User: A phenylalanine sits in a loop between two helices of my target, a bacterial plasmid stabilization protein, and my minibinder is modelled against it.

Target: MKVIFTPLAERQIGDLHRYITEASGFETGADRYIVRIVEYCLGLELFPERGRLRDDLLPGLRTIGFERRVTIAYLVMNDTLLIEGIYYGGQDIDGAYSD

Starting design: MVEINSIEEMLEILEELEELFLEVYEEYLKEKSGKKEFNEYYDTMLEVFDYLEENIKKLSKEQLERASDIFLRIMDIIFDFYDVVGNQ

Co-folded model of the target and the binder:
């Protein structure tokens, strides 16, 4: 199975890295945190059904928490696990899929 | 500016800051006070992380892991504080 990040997910990762780096001044810490998030996303292919189904947001969408403040939204297709988005803190994932 | 020049002293300050951030967060939940102390702790944190980043290659693997773990816990508390203080 192959893990692919959407352009939105890639942008959200970059935005998160920038946000944490600017808030703290600790770019090395932000780098390491982003690596942990990406590695967790890649590991989802081992047990793709572990996330909660959120068909209410998008047919087939699954979400799973990573540590306290990250929510990962993804789709499982035949040979691909697609990372649809990565949401940090109080970001409203429901709003991201509204309308 | 913090005049402490050893990496170990900076890590000890971070550990103390984690406790202080948690205390001010809890104070705010109960009494809606503590923003001044939060800002003072935040400024100190910035000085400590500037020092650590300038000296990042001097940290041992264990010191880097320690700094990274404390960093994530502090940032969680700071963002929790912003969530309860901020108006939507």
């Amino acid at each position: 199975m192959k893990v692919i990040f959407t352009p939105l997910a890639e942008r959200q990762i970059g935005d998160l890295h920038r946000y944490i780096t600017e808030a703290s001044g600790f770019e090395t810490g932000a780098d390491r945190y982003i690596v942990r998030i990406v590695e967790y996303c890649l590991g989802l292919e081992l047990f793709p059904e572990r996330g909660r189904l959120r068909d209410d947001l998008l047919p087939g969408l699954r979400t799973i928490g990573f540590e306290r403040r990250v929510t990962i939204a993804y789709l499982v297709m035949n040979d691909t696990l697609l990372i649809e988005g990565i949401y940090y803190g109080g970001q409203d994932i429901d709003g991201a899929y509204s309308d | 500016m913090v005049e402490i020049n050893s990496i170990e002293e900076m890590l000890e300050i971070l550990e103390e800051l984690e406790e202080l951030f948690l205390e001010v967060y809890e104070e705010y939940l109960k009494e809606k006070s503590g923003k001044k102390e939060f800002n003072e702790y935040y400024d100190t944190m910035l000085e400590v992380f500037d020092y650590l980043e300038e000296n990042i290659k001097k940290l041992s693997k264990e010191q880097l892991e320690r700094a990274s773990d404390i960093f994530l816990r502090i940032m969680d508390i700071i963002f929790d504080f912003y969530d309860v203080v901020g108006n939507q």

How do they meet?

Advisor: The binder's second and third helices surround that residue, target F26, and the third continues past target arginines R32, R36, R68 and R69. Every structure and effect on binding described here comes from prediction, not from laboratory measurement.

User: In the binder, Y42 hydrogen-bonds to target A23's backbone, F71 nestles among target I20, S24, F26, G29 and A30, and F79 lies against target Y19, R69 and Y88. Is the Y42V/F71Q/F79D variant going to bind worse?

Advisor: Yes, it is predicted to bind worse. V42 loses contact, Q71 hydrogen-bonds to target S24 and the F26 backbone, and D79 bonds to target Y19 and Y88 while pairing with R69. These polar links may not repay the lost nonpolar packing, though no single substitution can be blamed.

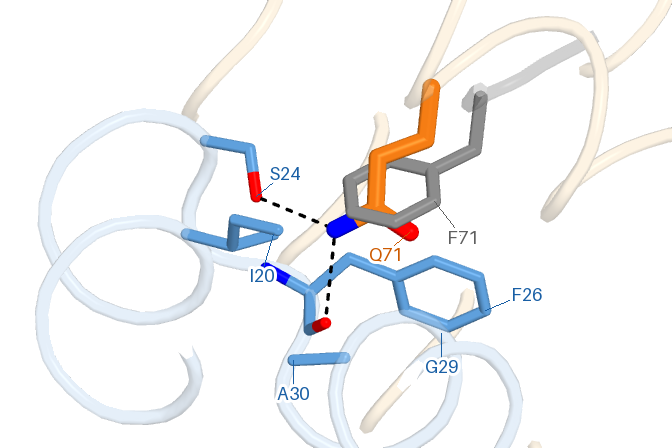
F71Q, with the old side chain gray, the new one orange, and target I20, S24, F26, G29 and A30 blue. Here and below, any dashes link polar atoms that lie close in one sampled model; the text follows the consensus of the predictions, so the two can differ.

User: Binder L46, in the second helix, rests on target S24. Explain what L46P does to binding.

Advisor: It severely impairs predicted binding, and no reliable bound arrangement emerges. Proline lacks the backbone hydrogen a helix needs, so it probably distorts this one.

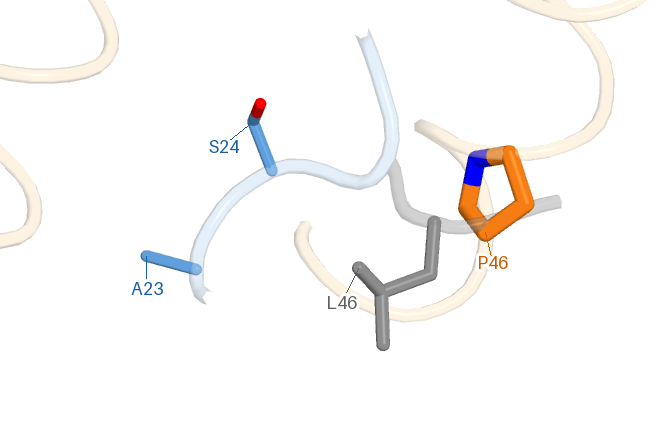
L46P beside target A23 and S24.

User: Binder D69, in the third helix, grazes target R36. I need a binder at least as good as the starting design. Does D69S clear that bar?

Advisor: Yes, it roughly matches it in the predictions. Serine makes no lasting target contact, suggesting that the glancing one contributes little.

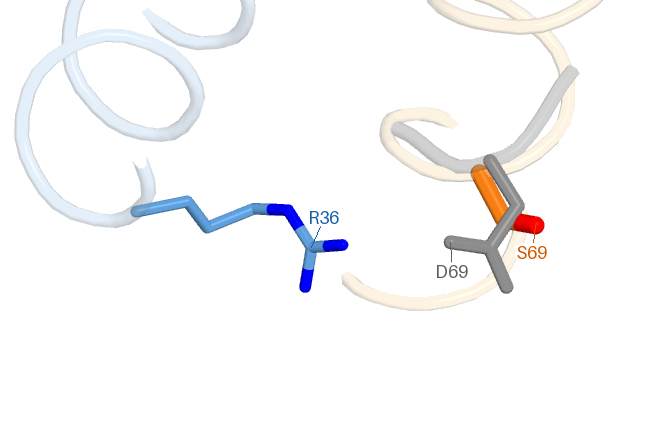
D69S near target R36.

User: Binder F49 leans on target F26, E53 hydrogen-bonds to target T28 near E27, and F79 meets target Y19, R69 and Y88. Is F49V/E53N/F79D going to bind worse?

Advisor: Yes, far worse by prediction, with no dependable placement on the target. Shortening contact residues on both helices may remove too much support at once.

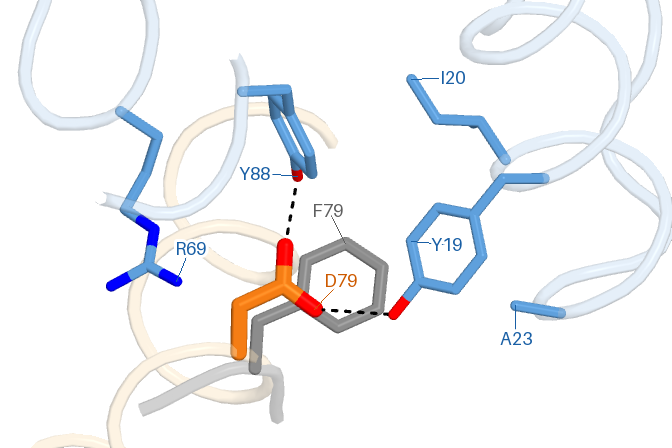
F79D among target Y19, I20, A23, R69 and Y88.

User: Binder L72, in the third helix, sits against target Y33 and R36. Explain what L72I does.

Advisor: It enhances predicted binding and is carried forward. Isoleucine keeps both partners, while binder F49 gains target S24 and binder D76 loses its salt bridge to target R68. Branching nearer the backbone may seat the helices more favorably.

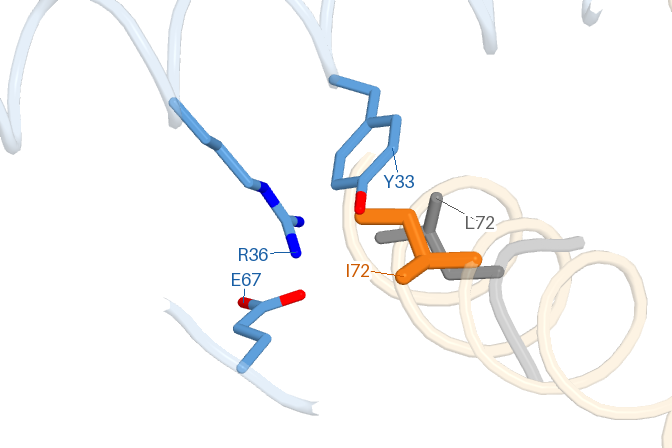
L72I with target Y33, R36 and E67.

User: Binder F79 now touches target Y19, A23, R69 and Y88. Does F79L at least equal the best design so far?

Advisor: No, its predicted binding falls short. Leucine keeps those partners except A23. Binder D76 gains a backbone hydrogen bond with target R69, but binder I72 and M75 lose target R36 and S24, respectively. The cost may lie in how the whole helix settles.

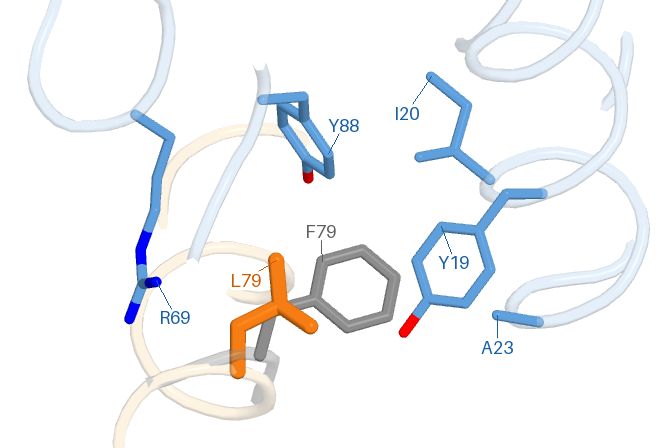
F79L among target Y19, I20, A23, R69 and Y88.

User: Binder L52, in the second helix, contacts target F26. Is L52F going to bind worse?

Advisor: Yes, it is expected to bind far worse, and no trustworthy complex results. A rigid ring probably crowds the space around target F26.

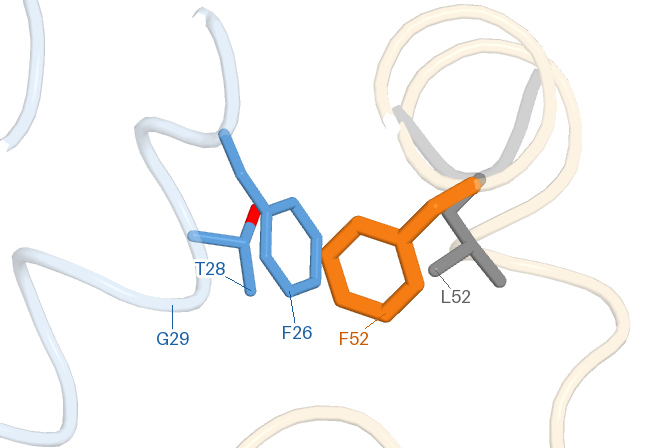
L52F laid onto the earlier design's pose, with target F26, T28 and G29.

User: Binder E53 hydrogen-bonds to target T28's side chain and backbone, but lies near the similarly charged target E27. Explain what E53F does.

Advisor: It greatly impairs modelled binding. The ring lies against target F26, T28 and G29, while binder L46 and F49 lose target S24 and binder I56 loses F26. The hydrogen bonds likely position the second helix, outweighing any repulsion.

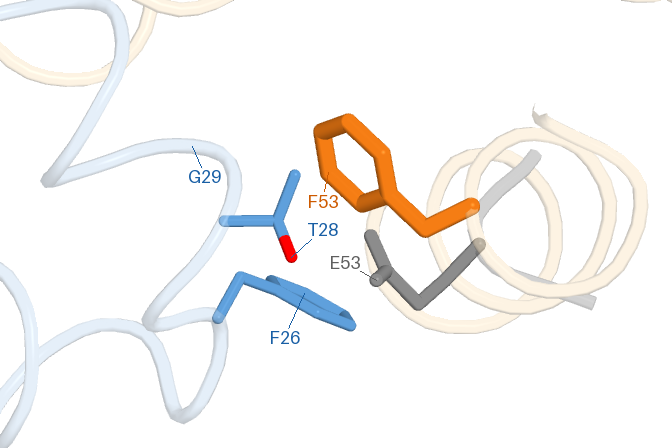
E53F with target F26, T28 and G29, the old binder laid onto the new pose.

User: Binder Y82, late in the third helix, has no regular target contact. Does Y82R clear the bar set by the L72I design?

Advisor: Yes, it is predicted to surpass it, so Y82R joins L72I. Arginine only brushes target A23, while binder D76 and I77 gain packing against target Y33 and R68, respectively. Its own contact hardly explains the gain, which may be indirect.

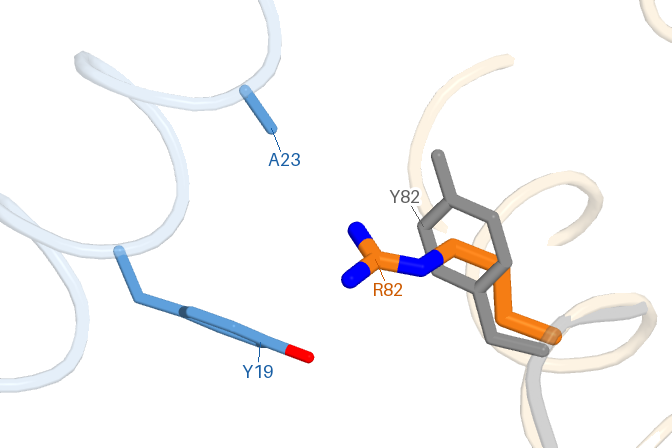
Y82R near target Y19 and A23.

User: Binder L46 touches target S24, S68 hydrogen-bonds to target R32, and F79 meets target Y19, A23, R69 and Y88. Is L46E/S68E/F79L going to bind worse?

Advisor: Yes, far worse in the predictions. E68 forms salt bridges with target R32 and R36, but E46 loses contact, L79 loses target A23, and the second helix sheds contacts around target F26. Charge at position 46 may add to the cost already seen for F79L.

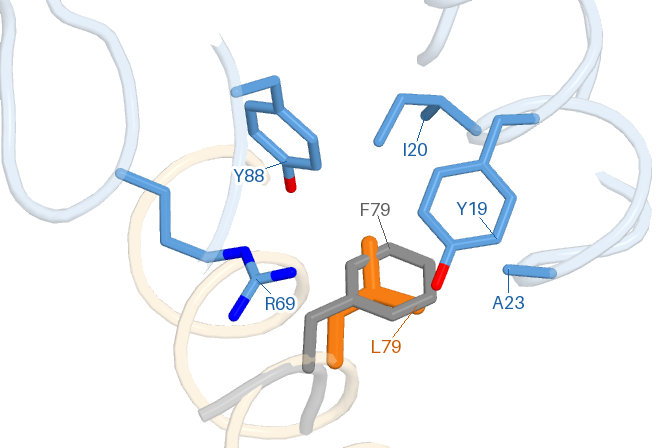
F79L with target Y19, I20, A23, R69 and Y88.

User: Binder Y42 still hydrogen-bonds to target A23's backbone. Explain what Y42T does.

Advisor: It leaves predicted binding essentially unchanged and is not kept. Threonine has no persistent target contact, so that hydrogen bond seems dispensable.

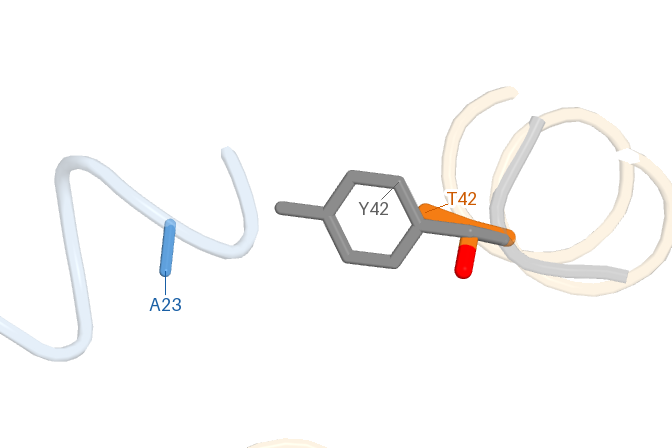
Y42T near target A23.

User: Binder S68 rests against target R32 and hydrogen-bonds to it. Is S68D at least as good as the best design so far?

Advisor: Yes, it about matches it in computed binding, without replacing it. Aspartate forms a salt bridge with target R32, but binder E65 loses its bridges to target R32 and R36, so the changes may cancel.

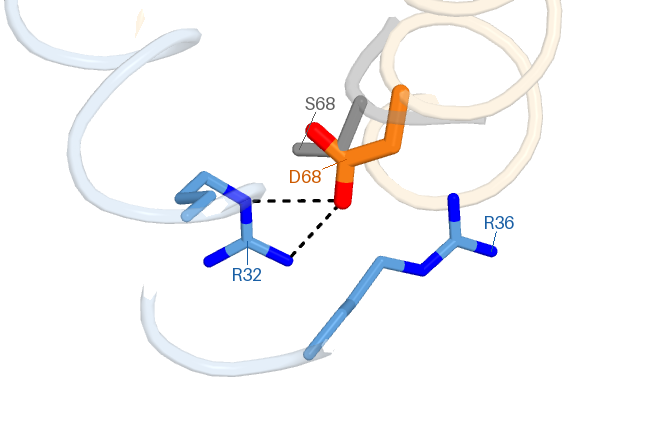
S68D facing target R32 and R36.

User: Back to binder L46, against target S24. Is L46E alone going to bind worse?

Advisor: Yes, it is predicted to bind far worse. Glutamate only skims target A23 and S24, and binder F49 loses S24. These small, uncharged target residues offer no countercharge, which probably makes leucine the better neighbor.

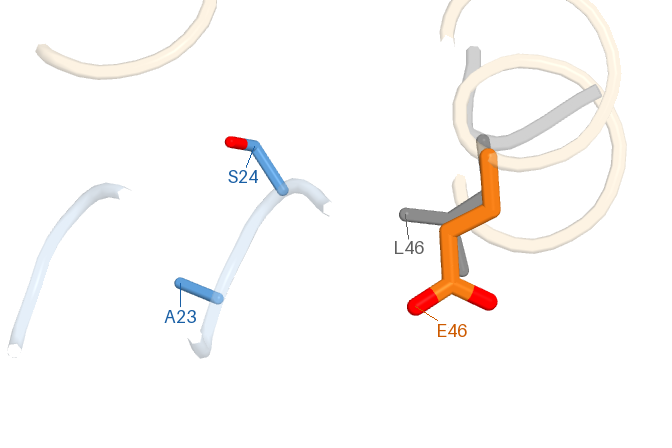
L46E beside target A23 and S24.

User: Binder F49 contacts target S24 and F26, S68 bonds to target R32, and F79 meets target Y19, A23, R69 and Y88. Explain what F49L/S68D/F79G does.

Advisor: It enhances predicted binding, and all three substitutions are carried forward. L49 keeps both partners, D68 pairs with target R32 and R36, and G79 just grazes target Y19 and R69. Binder M75 gains target I20, though binder E65 again loses its salt bridges. Less bulk may let the helices settle differently. S68D alone changes little, but the credit cannot be divided further.

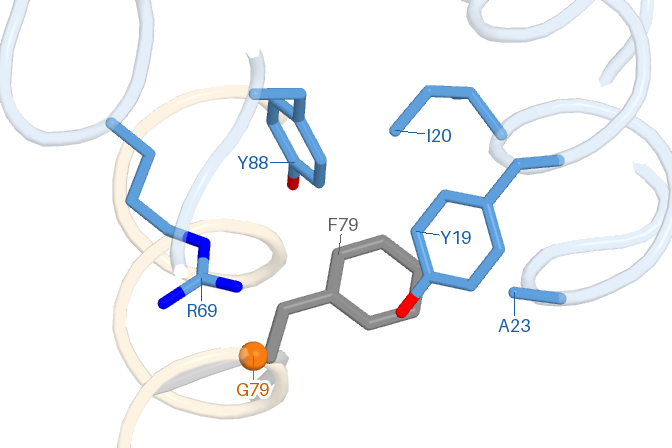
F79G among target Y19, I20, A23, R69 and Y88.

User: Binder M1, in the opening loop, has no stable target contact. Does M1G hold up against this new design?

Advisor: Yes, it is predicted to match it, and methionine stays. Glycine makes no contact either, as expected so far from the interface.

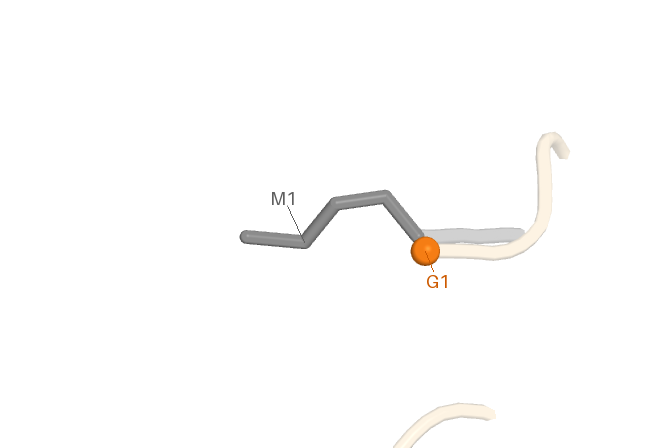
M1G, with no target residue close enough to draw.

User: Binder D69 now forms a salt bridge with target R36. Is D69Q going to bind worse?

Advisor: No, about equally by prediction, and D69 stays. Glutamine has no steady partner, and binder D68 and I72 also lose target R36. Those contacts appear to add little here.

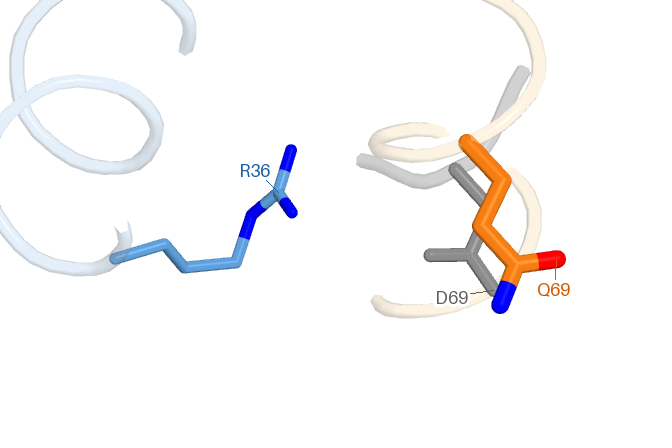
D69Q near target R36.

User: Binder V2 lies off the interface, Y42 bonds to target A23's backbone, and I72 contacts target Y33, R36 and E67. Explain what V2F/Y42K/I72E does.

Advisor: It sharply impairs predicted binding. F2 makes no contact and K42 scarcely reaches target A23. E72 pairs with target R36 but approaches the negative target E67, while binder M75 loses target I20 and S24. Charge in a packing position is a plausible cause, though this variant does not isolate it.

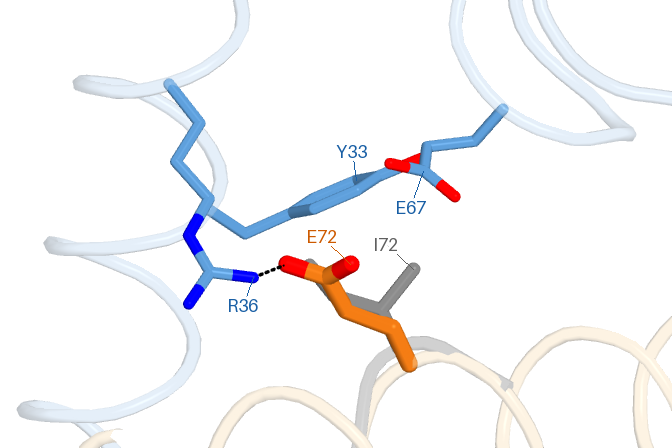
I72E with target Y33, R36 and E67.

User: Binder L49 touches target S24 and F26, D76 lies against target R68 and R69 near E67, and G86 has no partner. Does L49F/D76F/G86A meet the standard of the best design so far?

Advisor: No, its predicted binding falls far short. F49 keeps the same partners and A86 gains none. F76 reaches target L16, Y33, R69 and Y88, but binder E53 loses its bond to target T28's backbone and binder I56 slips off T28. The added bulk may lever the binder away from that region.

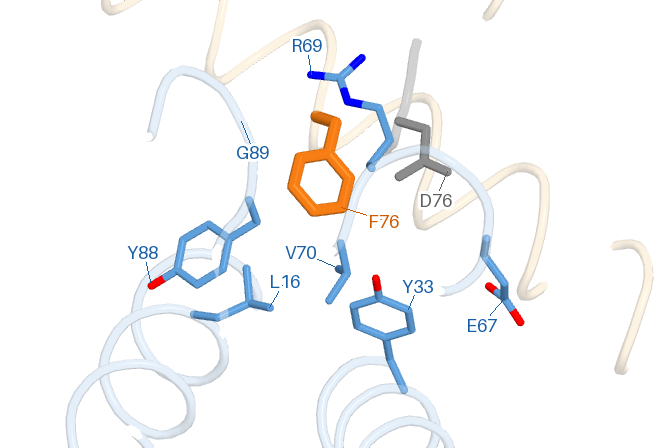
D76F among target L16, Y33, E67, R69, V70, Y88 and G89.

User: Is Y42K alone, replacing the binder tyrosine bonded to target A23's backbone, going to bind worse?

Advisor: Yes, it is expected to bind worse. Lysine holds no target contact, and binder L49 and L52 lose target S24 and F26, respectively. Since threonine drops the same hydrogen bond harmlessly in an earlier design, lysine's charge or length is the likelier problem.

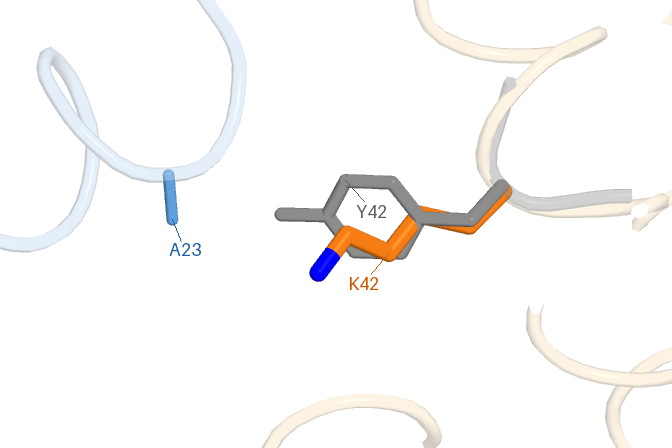
Y42K near target A23.

User: Which design is best overall, and what does this target want?

Advisor: The best carries F49L/S68D/L72I/F79G/Y82R. It is predicted to bind far better than the start, with a confidently modelled interface.

Final design: MVEINSIEEMLEILEELEELFLEVYEEYLKEKSGKKEFNEYYDTMLEVLDYLEENIKKLSKEQLERADDIFIRIMDIIGDFRDVVGNQ

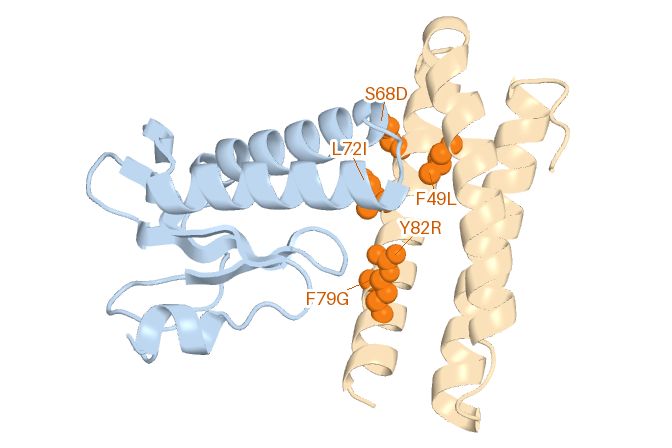
The final complex, with the target pale blue, the binder pale orange and side chains that differ from the start as orange spheres.

The predictions favor a snug nonpolar surface around target I20, S24 and F26, built from binder L46, L49, L52, I56, F71 and M75, with E53 hydrogen-bonding to target T28. Against target Y33, they prefer isoleucine to leucine at binder position 72.

Acidic binder residues face the target's arginines: D68 meets R32 and R36, D80 meets R68 and R69, and D83 meets R69. An added salt bridge is no guarantee of gain, however, and binder position 69 accepts neutral polar residues. Arginine is favored over tyrosine at 82. At 79, leucine fares worse than phenylalanine, while glycine is supported only in the company of F49L/S68D.

The predictions disfavor proline or glutamate at binder position 46, phenylalanine at 52 or 53, and lysine at 42. Glutamine at 71, glutamate at 72, phenylalanine at 76 and aspartate at 79 also look risky, though that evidence comes only from combined substitutions.